# Mutating a minibinder against a Rhizobium DUF2441 protein

Our target was a DUF2441 domain-containing protein from an unclassified Rhizobium, possibly just one domain of it. The site was a largely helical surface, with hydrophobic side chains flanked by charged ones.

The target's sequence: MITMSETLFHFAPTKLGPGSIIEPGNWGRILKRYNTVNNNGWIIARELLFEGVRTHMFPDKPSRLSSSFAFRTKVEADRYQQANDGNLLNVLHEVEIADRALPQHEGRLRHLDWPEQGVPFLDPTRLKAMQYWQGIGNGDAEIVTASPLRILRAL

The starting minibinder, 67 residues long: SEKRRKAAADYIRLQREFMRDVFSPADEGTANYQLVRAVAEAEAEIMVEAGIFKSSEELRAYVRENV

In silico complex, binder last:
């Protein structure tokens, strides 16, 4: 839980001024615009499986579909951008959680990866969902929160 | 409990919204559609195994009346 005034990091598609508010739920809205022309079906299946596990096993954790996302460190944000060509035009911002009383979770990004080829989807992905919501594992993480994010400054 | 049942109904409603909004009837034979359907079916089985509903029949009846 982020309980102190801690600066977090967030990508947005344009430069935003101090005090701007990023409303939660963007990822869920993006997913509903997906279609069958590309590989988005596995992403939708993953997100619905993660939300199912959350609903049944971790109901106090924030839903990814109605949340805001941030990185705890600039280094993790930079690594994410370098690994994701689609993020090259986004602008990194320093942000803070606007309402720290709302649910937060730190989940390891590795659990969001597609399973290796030849591995069935459901059981391995359910295990990843369990680990993601438990907050265990190694590697870079994301902060998920039901709170809006407040822009502190563009970087 | 009824809190858990309401949460389950909300989740099923979410699944139906995604299936309605992302897929069309023409997509029913595609691998993407079948994968998302498989997730929905697996989650329904978990609801029964977890004791949220006593049986698949009870789950379907609850969904019919609340979703």
């Amino acid at each position: 839980m982020i309980t102190m005034s801690e600066t977090l990091f967030h990508f947005a598609p344009t430069k935003l001024g101090p005090g701007s508010i990023i409303e939660p739920g963007n990822w869920g809205r993006i997913l509903k615009r997906y279609n069958t022309v590309n590989n988005n079906g596995w992403i939708i299946a993953r997100e619905l499986l993660f939300e199912g596990v959350r609903t049944h096993m971790f109901p106090d954790k924030p839903s990814r579909l109605s949340s805001s996302f941030a990185f705890r460190t600039k280094v993790e944000a930079d690594r994410y951008q370098q690994a994701n060509d689609g993020n090259l035009l986004n602008v990194l911002h320093e942000v803070e959680i606007a309402d720290r009383a709302l649910p937060q979770h730190e989940g390891r990004l590795r659990h969001l990866d597609w399973p290796e080829q030849g591995v069935p989807f459901l059981d391995p992905t359910r295990l990843k969902a369990m680990q993601y919501w438990q907050g265990i594992g190694n590697g870079d993480a994301e902060i998920v929160t039901a709170s809006p994010l407040r822009i502190l400054r563009a970087l | 409990s009824e809190k858990r049942r309401k949460a389950a109904a909300d989740y099923i409603r979410l699944q139906r919204e995604f299936m309605r909004d992302v897929f069309s009837p023409a997509d029913e034979g595609t691998a993407n559609y079948q994968l998302v359907r498989a997730v929905a079916e697996a989650e329904a089985e978990i609801m029964v195994e977890a004791g949220i509903f006593k049986s698949s029949e009870e789950l379907r009846a609850y969904v019919r009346e609340n979703v």

The binder's first two helices lay against the site. Its first helix covered target Leu48 and reached Lys32, while its second ran from target Trp42 toward His56 and Arg126. Every structure and outcome here came from computational prediction, and none from a laboratory measurement.

Each trial mutated the best binder so far, which we will call the reference.

## Ala8 to Leu and Val39 to Asp

We began with a pair. Ala8, in the binder's first helix, grazed target Thr55, while Val39, in the second, nestled among target Ala45, Leu48, Leu49, Phe121 and Leu122. For this variant, predicted binding deteriorated sharply, and we kept the starting design. No reliable complex emerged. Burying a carboxylate among hydrophobic groups is costly, so Asp39 was the likelier cause, though neither mutation was tested alone.

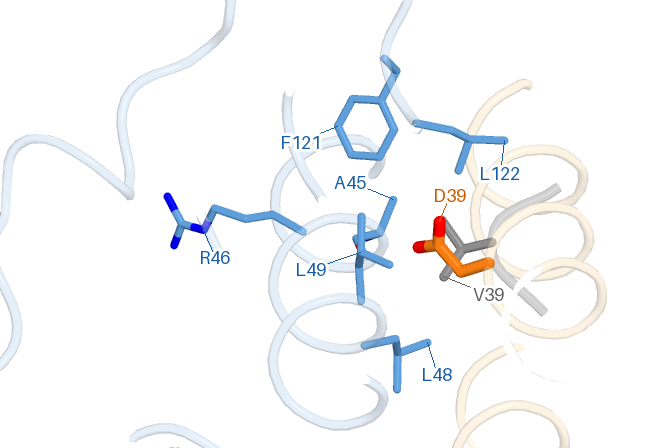
Val39 to Asp, laid onto the earlier pose near target Ala45, Leu48, Leu49 and Phe121, with the old side chain gray, the new one orange and target residues blue. These views use one predicted model apiece and draw its polar contacts as dashes; only those that persist from model to model count as bonds in the text.

## Val22 to Asn

Val22, at the end of the binder's first helix, touched target Lys32, Tyr34 and Ile44. Once Asn was introduced, the modelled interaction weakened, and the reference stood. The variant's placement was uncertain, but a polar amide was plausibly a poor substitute for valine's methyl groups.

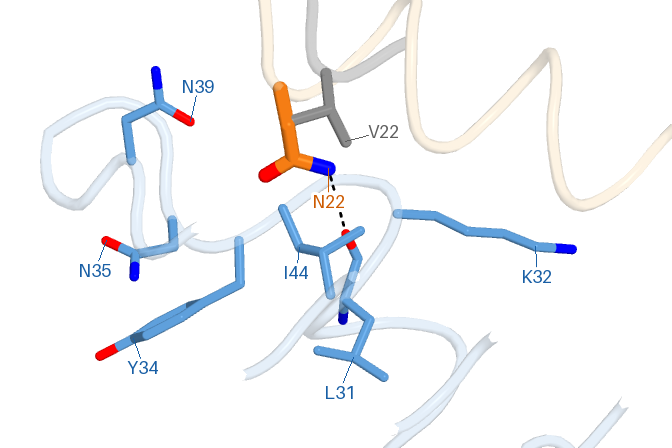
Val22 to Asn, with target Lys32, Tyr34 and Ile44.

## Ala50 to Leu

Ala50, at the far end of the binder's second helix, had no consistent contact with the target. With Leu there, the binder ended up binding better in the prediction, and it became the reference. Leu50 reached target His56 and Met57, and binder Arg4 gained a hydrogen bond to the His56 backbone, although binder Val39 lost target Phe121. The longer side chain probably covered nonpolar surface that alanine could not reach.

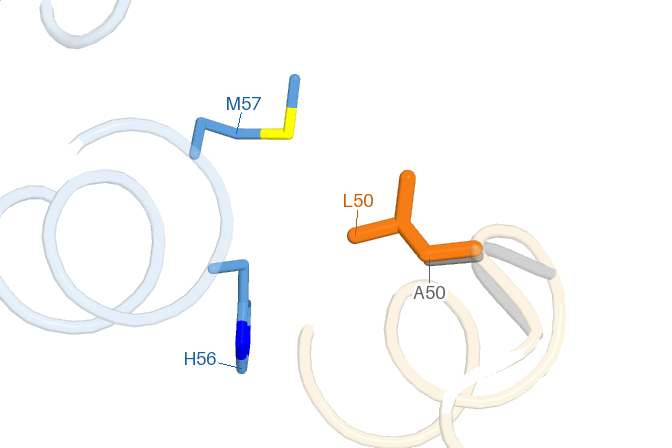
Ala50 to Leu, with target His56 and Met57.

## Val22 to Asn, on the Leu50 reference

In the new reference, binder Val22 rested against target Lys32 and Ile44. Engineered into this design, Asn loosened predicted binding greatly and was not kept. It touched target Tyr34 and Ile44 and hydrogen-bonded to the Tyr34 backbone, while binder Asp27 lost its hydrogen bond to target Thr36. The new bond apparently did not repay the cost of stripping water from an amide.

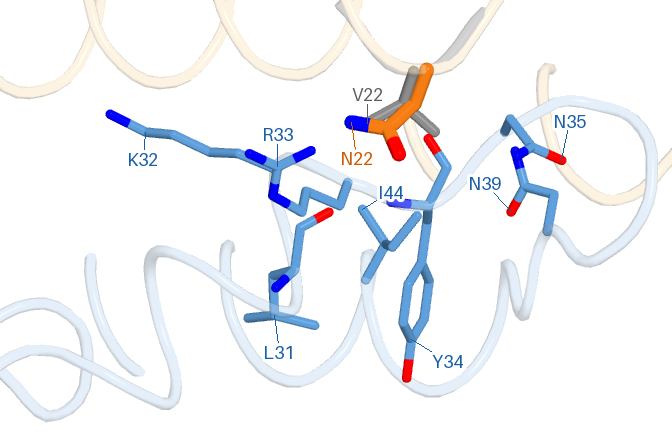
Val22 to Asn, with target Lys32, Tyr34, Asn35 and Ile44.

## Val22 to Asn and Ala61 to Glu

Next, the same mutation beside target Lys32 and Ile44 was paired with one at Ala61, which sat in the binder's third helix without a lasting target contact. If both were introduced, binding was expected to weaken severely, so neither was adopted. Glu61 found no partner either. Asn22 met target Tyr34 and Ile44, and the binder's loop left target Thr36, with its Phe23 shifting to target Asn39. Asn22 alone could account for a loss this large.

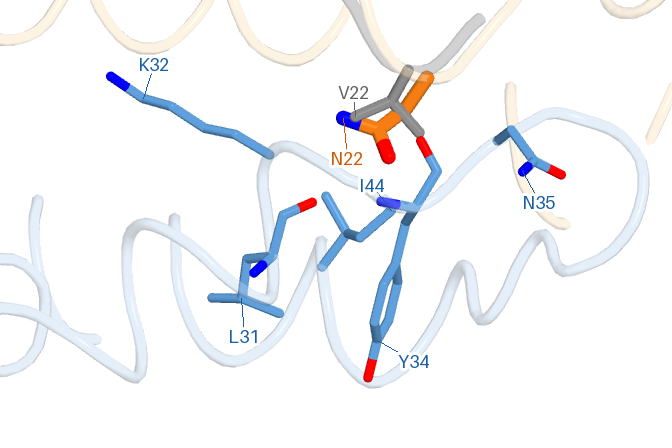
Val22 to Asn, with target Leu31, Lys32, Tyr34 and Ile44.

## Val22 to Asn and Ile46 to Leu

Here the partner mutation was at Ile46, in the binder's second helix, which leaned on target Arg126. For this variant, computed binding deteriorated steeply, leaving the reference in place. Leu46 turned to target His56, and Asn22 made a backbone hydrogen bond with target Asn39. The binder's loop again lost target Thr36, and its Arg4 lost the bond to target His56. Since Asn22 was so costly alone, this said little about Leu46.

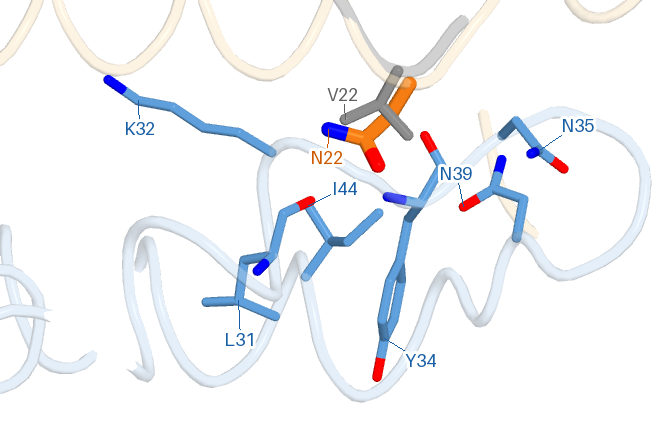
Val22 to Asn, with target Lys32, Tyr34, Asn39 and Ile44.

## Glu17 to Asp

Glu17, in the binder's first helix, formed a salt bridge with target Lys32. Once it was shortened to Asp, the predicted interaction persisted essentially unaltered, and we retained Glu. Asp17 only skimmed the lysine, while binder Asp21 settled against it. With that second acid available, the bridge from Glu17 was probably dispensable.

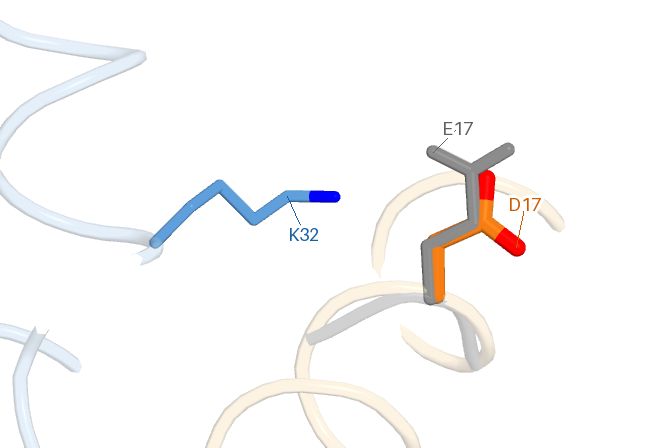
Glu17 to Asp, with target Lys32.

## Leu14 to Val and Val22 to Ile

In the binder's first helix, Leu14 lay against target Leu48 and Leu65, and Val22 against target Lys32 and Ile44. As for this pair, the binder ended up binding worse in the model, and we set it aside. Val14 hardly reached either leucine, and Ile22 kept only target Ile44. Both mutations preserved hydrophobicity, which suggested that length and shape mattered too, though their effects could not be separated.

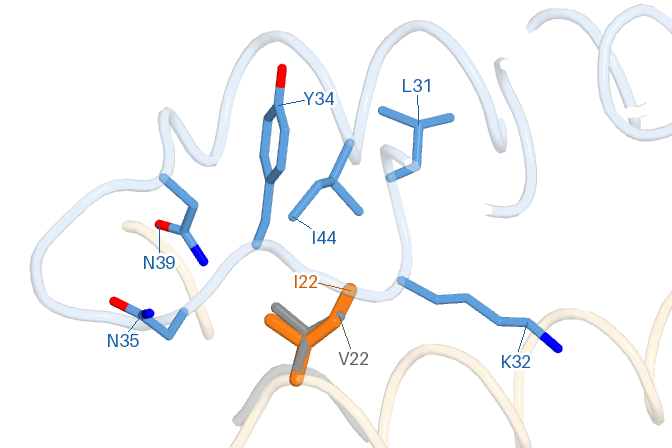
Val22 to Ile, with target Lys32, Tyr34 and Ile44.

## Ala7 to Tyr and Ala42 to Ser

Ala7, in the binder's first helix, brushed target Thr55, and Ala42, in the second, touched target Leu122. Engineered into the reference, these mutations roughly preserved predicted binding and were not carried forward. Tyr7 reached target Pro59, while Ser42 kept target Leu122 and hydrogen-bonded to Arg126. The binder's loop lost target Thr36, so gains and losses may have cancelled. This also suggested that losing Thr36 did not by itself explain the Asn22 results.

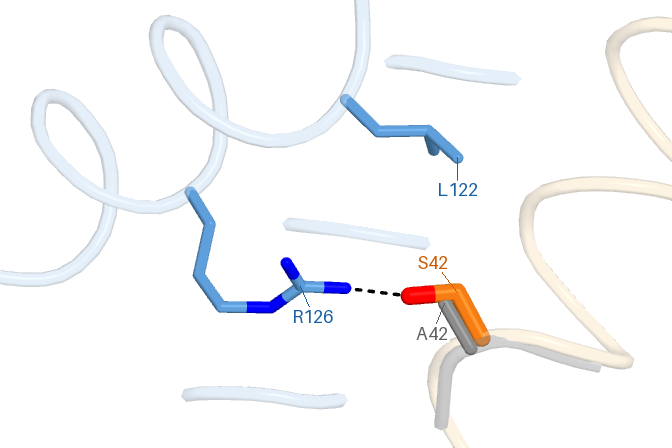
Ala42 to Ser, with target Leu122 and Arg126.

## Phe18 to Trp and Leu50 to Met

Phe18, in the binder's first helix, sat among target Leu31, Lys32, Ile44 and Leu48, while Leu50 covered target His56 and Met57. If both were replaced, binding was predicted to weaken drastically, so the reference stayed. Yet both new residues kept the old partners, and Trp18 added target Glu47 and Leu65. Binder Arg4 lost its bond to target His56. The larger ring may have crowded its pocket, but the contacts did not explain so large a drop.

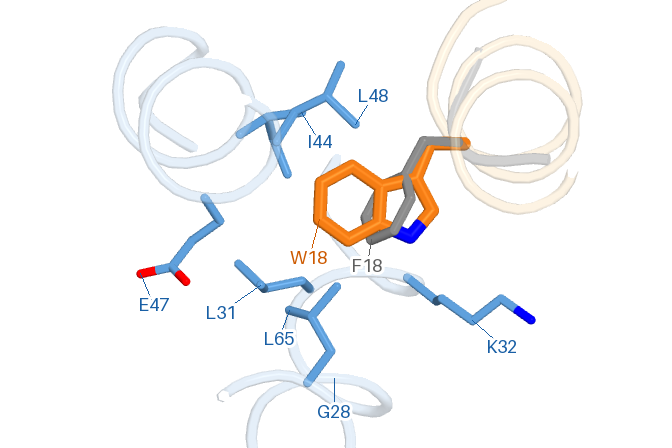
Phe18 to Trp, with target Leu31, Lys32, Ile44, Glu47, Leu48 and Leu65.

## Leu14 to Tyr and Leu50 to His

This trial exchanged two binder leucines, Leu14 beside target Leu48 and Leu65, and Leu50 beside target His56 and Met57. For this variant, modelled binding deteriorated badly, and both leucines stayed. The binder could not be placed with any certainty. Each mutation put a rigid, more polar ring at a hydrophobic contact, and either might have been responsible.

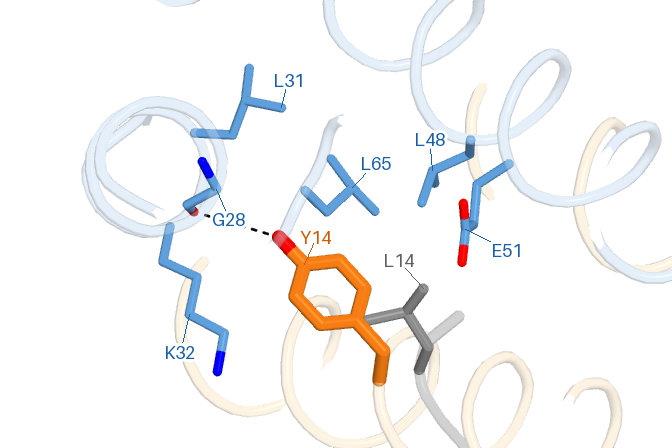
Leu14 to Tyr, with target Leu48, Glu51 and Leu65.

## Leu14 to Met

Now binder Leu14, against target Leu48 and Leu65, was mutated alone. Once Met was introduced, the predicted interaction weakened greatly, and we kept Leu. Met14 retained both partners and added target Glu51, but binder Glu17 lost its bridge to target Lys32, and binder Arg4 its bond to target His56. The longer, flexible chain may have shifted the helix. Taken with the Val and Tyr variants, this pointed to a pocket suited to leucine's particular shape.

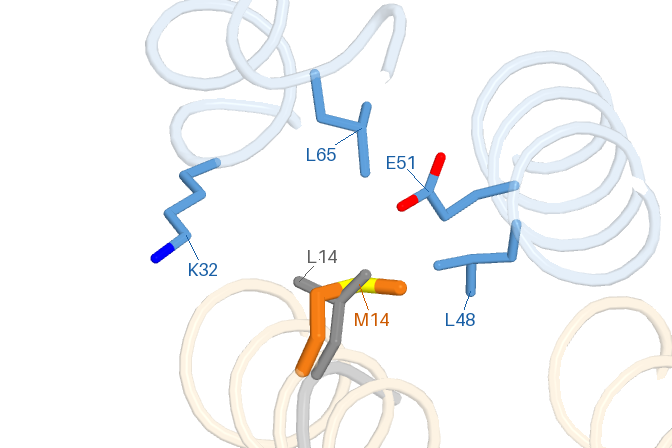
Leu14 to Met, with target Lys32, Leu48, Glu51 and Leu65.

## Glu43 to Arg

Glu43, in the binder's second helix, touched target Leu49 and Gly52, hydrogen-bonded to His56 and formed a salt bridge with Arg126. With Arg in its place, the binder ended up binding far worse in the prediction, and the reference held. No dependable binding mode appeared. A bulky positive side chain was probably hard to accommodate so close to target Arg126.

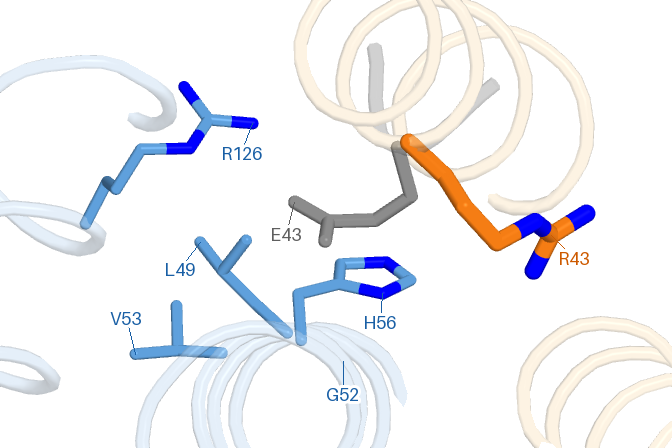
Glu43 to Arg, laid onto the earlier pose near target Leu49, Gly52, His56 and Arg126.

## Leu35 to Tyr

Leu35, early in the binder's second helix, fitted against target Trp42, Ala45 and Phe121. Engineered into the reference, Tyr loosened predicted binding and was dropped. It kept both aromatic partners but lost target Ala45, while binder Val39 traded target Leu122 for Phe121. The flat ring probably could not settle as deeply as leucine.

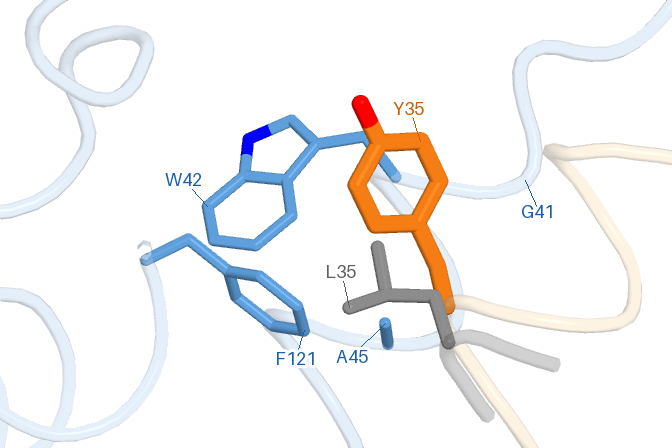
Leu35 to Tyr, with target Trp42, Ala45 and Phe121.

## Ala42 to Val and Met47 to Glu

In the binder's second helix, Ala42 touched target Leu122 and Met47 lay against target His56. If both mutations were made, binding was expected to weaken sharply, so we kept neither. The prediction gave no trustworthy arrangement. Branched valine may have crowded a spot where alanine and serine fitted, or glutamate may have spoiled a nonpolar contact.

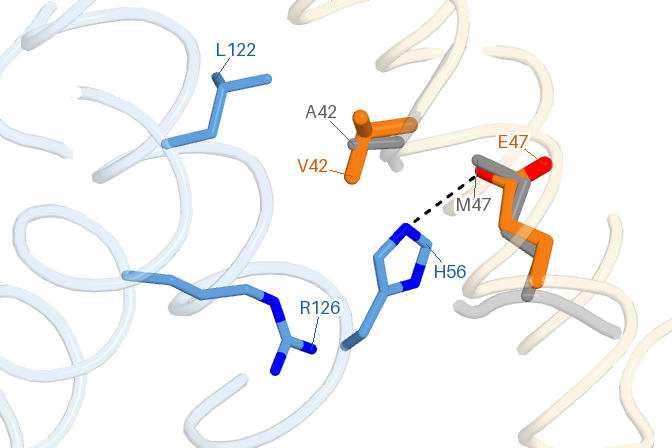
Ala42 to Val and Met47 to Glu, with target His56, Leu122 and Arg126.

## Glu43 to Met and Ile46 to Leu

Binder Glu43 touched target Leu49 and Gly52 and made polar bonds to His56 and Arg126, while binder Ile46 rested on that same arginine. For this variant, predicted binding improved greatly, and it became the reference. Met43 lay over target Gly52 and Val53, and Leu46 met target Val53, His56 and Met57. Binder Tyr11 and Ile52 also reached target His56, and binder Glu49 took over the salt bridge to target Arg126.

The likely gain was a continuous hydrophobic patch, with the charge pair moved to its edge. That would also fit the poor result for Arg43, since neither charge would suit the patch as well as methionine. Neither mutation was tested alone, so the credit belonged to the pair.

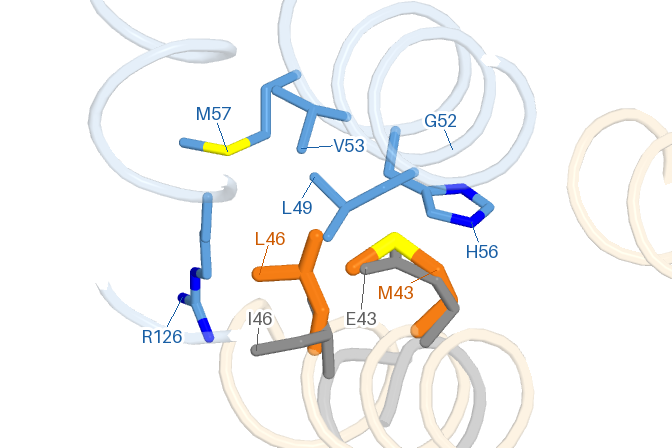
Glu43 to Met and Ile46 to Leu, with target Gly52, Val53, His56, Met57 and Arg126.

## Asn32 to Leu

Asn32, near the start of the binder's second helix, touched target Gly41. Once Leu was introduced, the computed interaction remained much the same, and we stayed with Asn. Leu32 added target Trp42 and binder Met43 gained target Leu49, but binder Val39 lost target Ala45. Extra hydrophobic surface at this edge seemed to offer little.

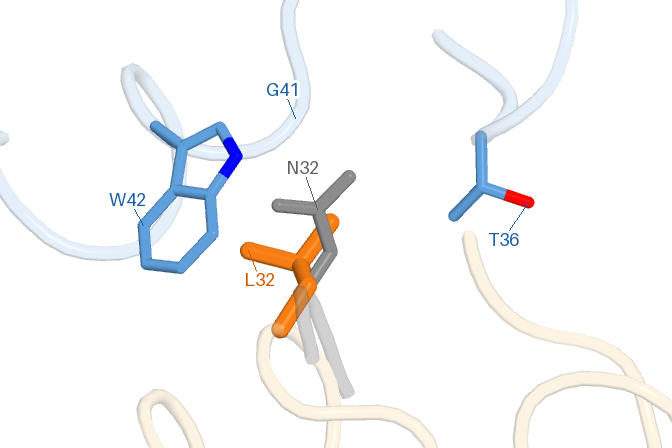
Asn32 to Leu, with target Thr36, Gly41 and Trp42.

## Phe18 to Arg and Phe23 to Tyr

Binder Phe18 filled the space among target Leu31, Lys32, Ile44 and Leu48, and Phe23, in the following loop, touched target Thr36. As for this pair, the binder ended up binding much worse in the model, so both phenylalanines remained. No convincing complex was found. Arg18, a positive charge in a hydrophobic pocket beside target Lys32, was the more plausible cause, although it was not isolated.

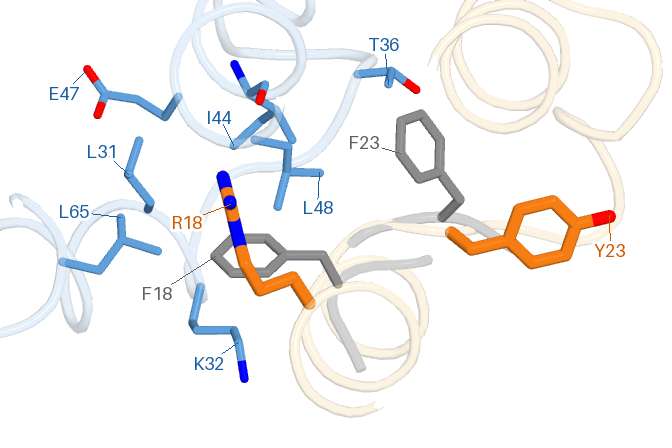
Phe18 to Arg and Phe23 to Tyr, laid onto the earlier pose near target Leu31, Lys32, Thr36, Ile44 and Leu48.

## Tyr11 to Ala

Tyr11, in the binder's first helix, lay across target Leu48, Glu51, Gly52 and His56 and hydrogen-bonded to the Leu48 backbone. Engineered into the reference, Ala loosened predicted binding severely and was discarded. The binder no longer had a well-defined position. Removing both ring and hydroxyl probably took away a central anchor.

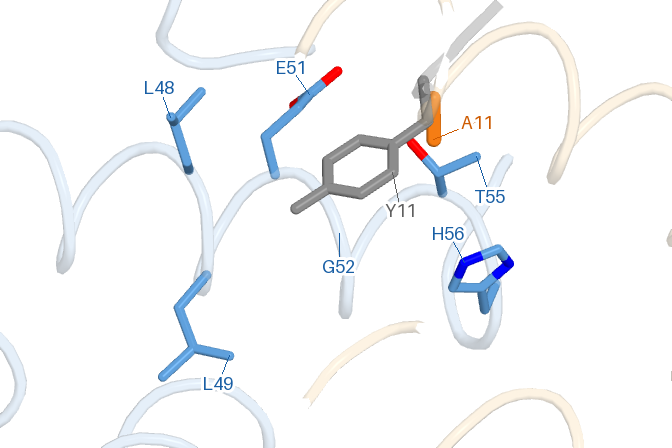
Tyr11 to Ala, with target Leu48, Glu51, Gly52 and His56.

## What this target wanted from a binder

The best design carried Glu43 to Met, Ile46 to Leu and Ala50 to Leu. It was predicted to bind far better than the start, with a confidently modelled interface.

Its sequence: SEKRRKAAADYIRLQREFMRDVFSPADEGTANYQLVRAVAEAMAELMVELGIFKSSEELRAYVRENV

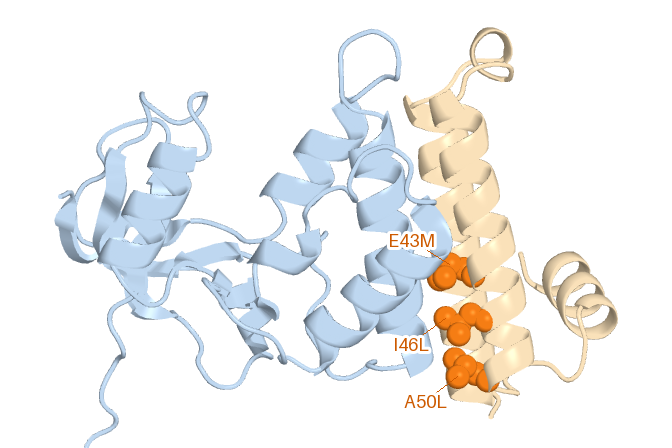
The final complex, with the target pale blue, the binder pale orange and the side chains that differ from the start as orange spheres.

On the binder's first helix, the predictions favored a closely fitted core around target Leu48: Tyr11 with its ring and hydroxyl, Leu14 with its branched shape and, on evidence from paired mutations, Phe18. They also preferred Val22 to Asn, although that valine made no steady contact in the final model.

On the second helix, they favored aliphatic Leu35 and Val39 around target Ala45, and probably a small residue at position 42. The gains came from extending hydrophobic cover over target Gly52, Val53, His56 and Met57, through binder Met43, Leu46 and Leu50, alongside Met47. Acids sat best at the rim, with binder Glu17 and Asp21 facing target Lys32 and binder Glu49 facing target Arg126.

The predictions argued against burying charges or amides, putting a positive charge beside target Arg126, and resizing side chains that already fitted. Above all, they favored matching shape and hydrophobicity over simply adding contacts.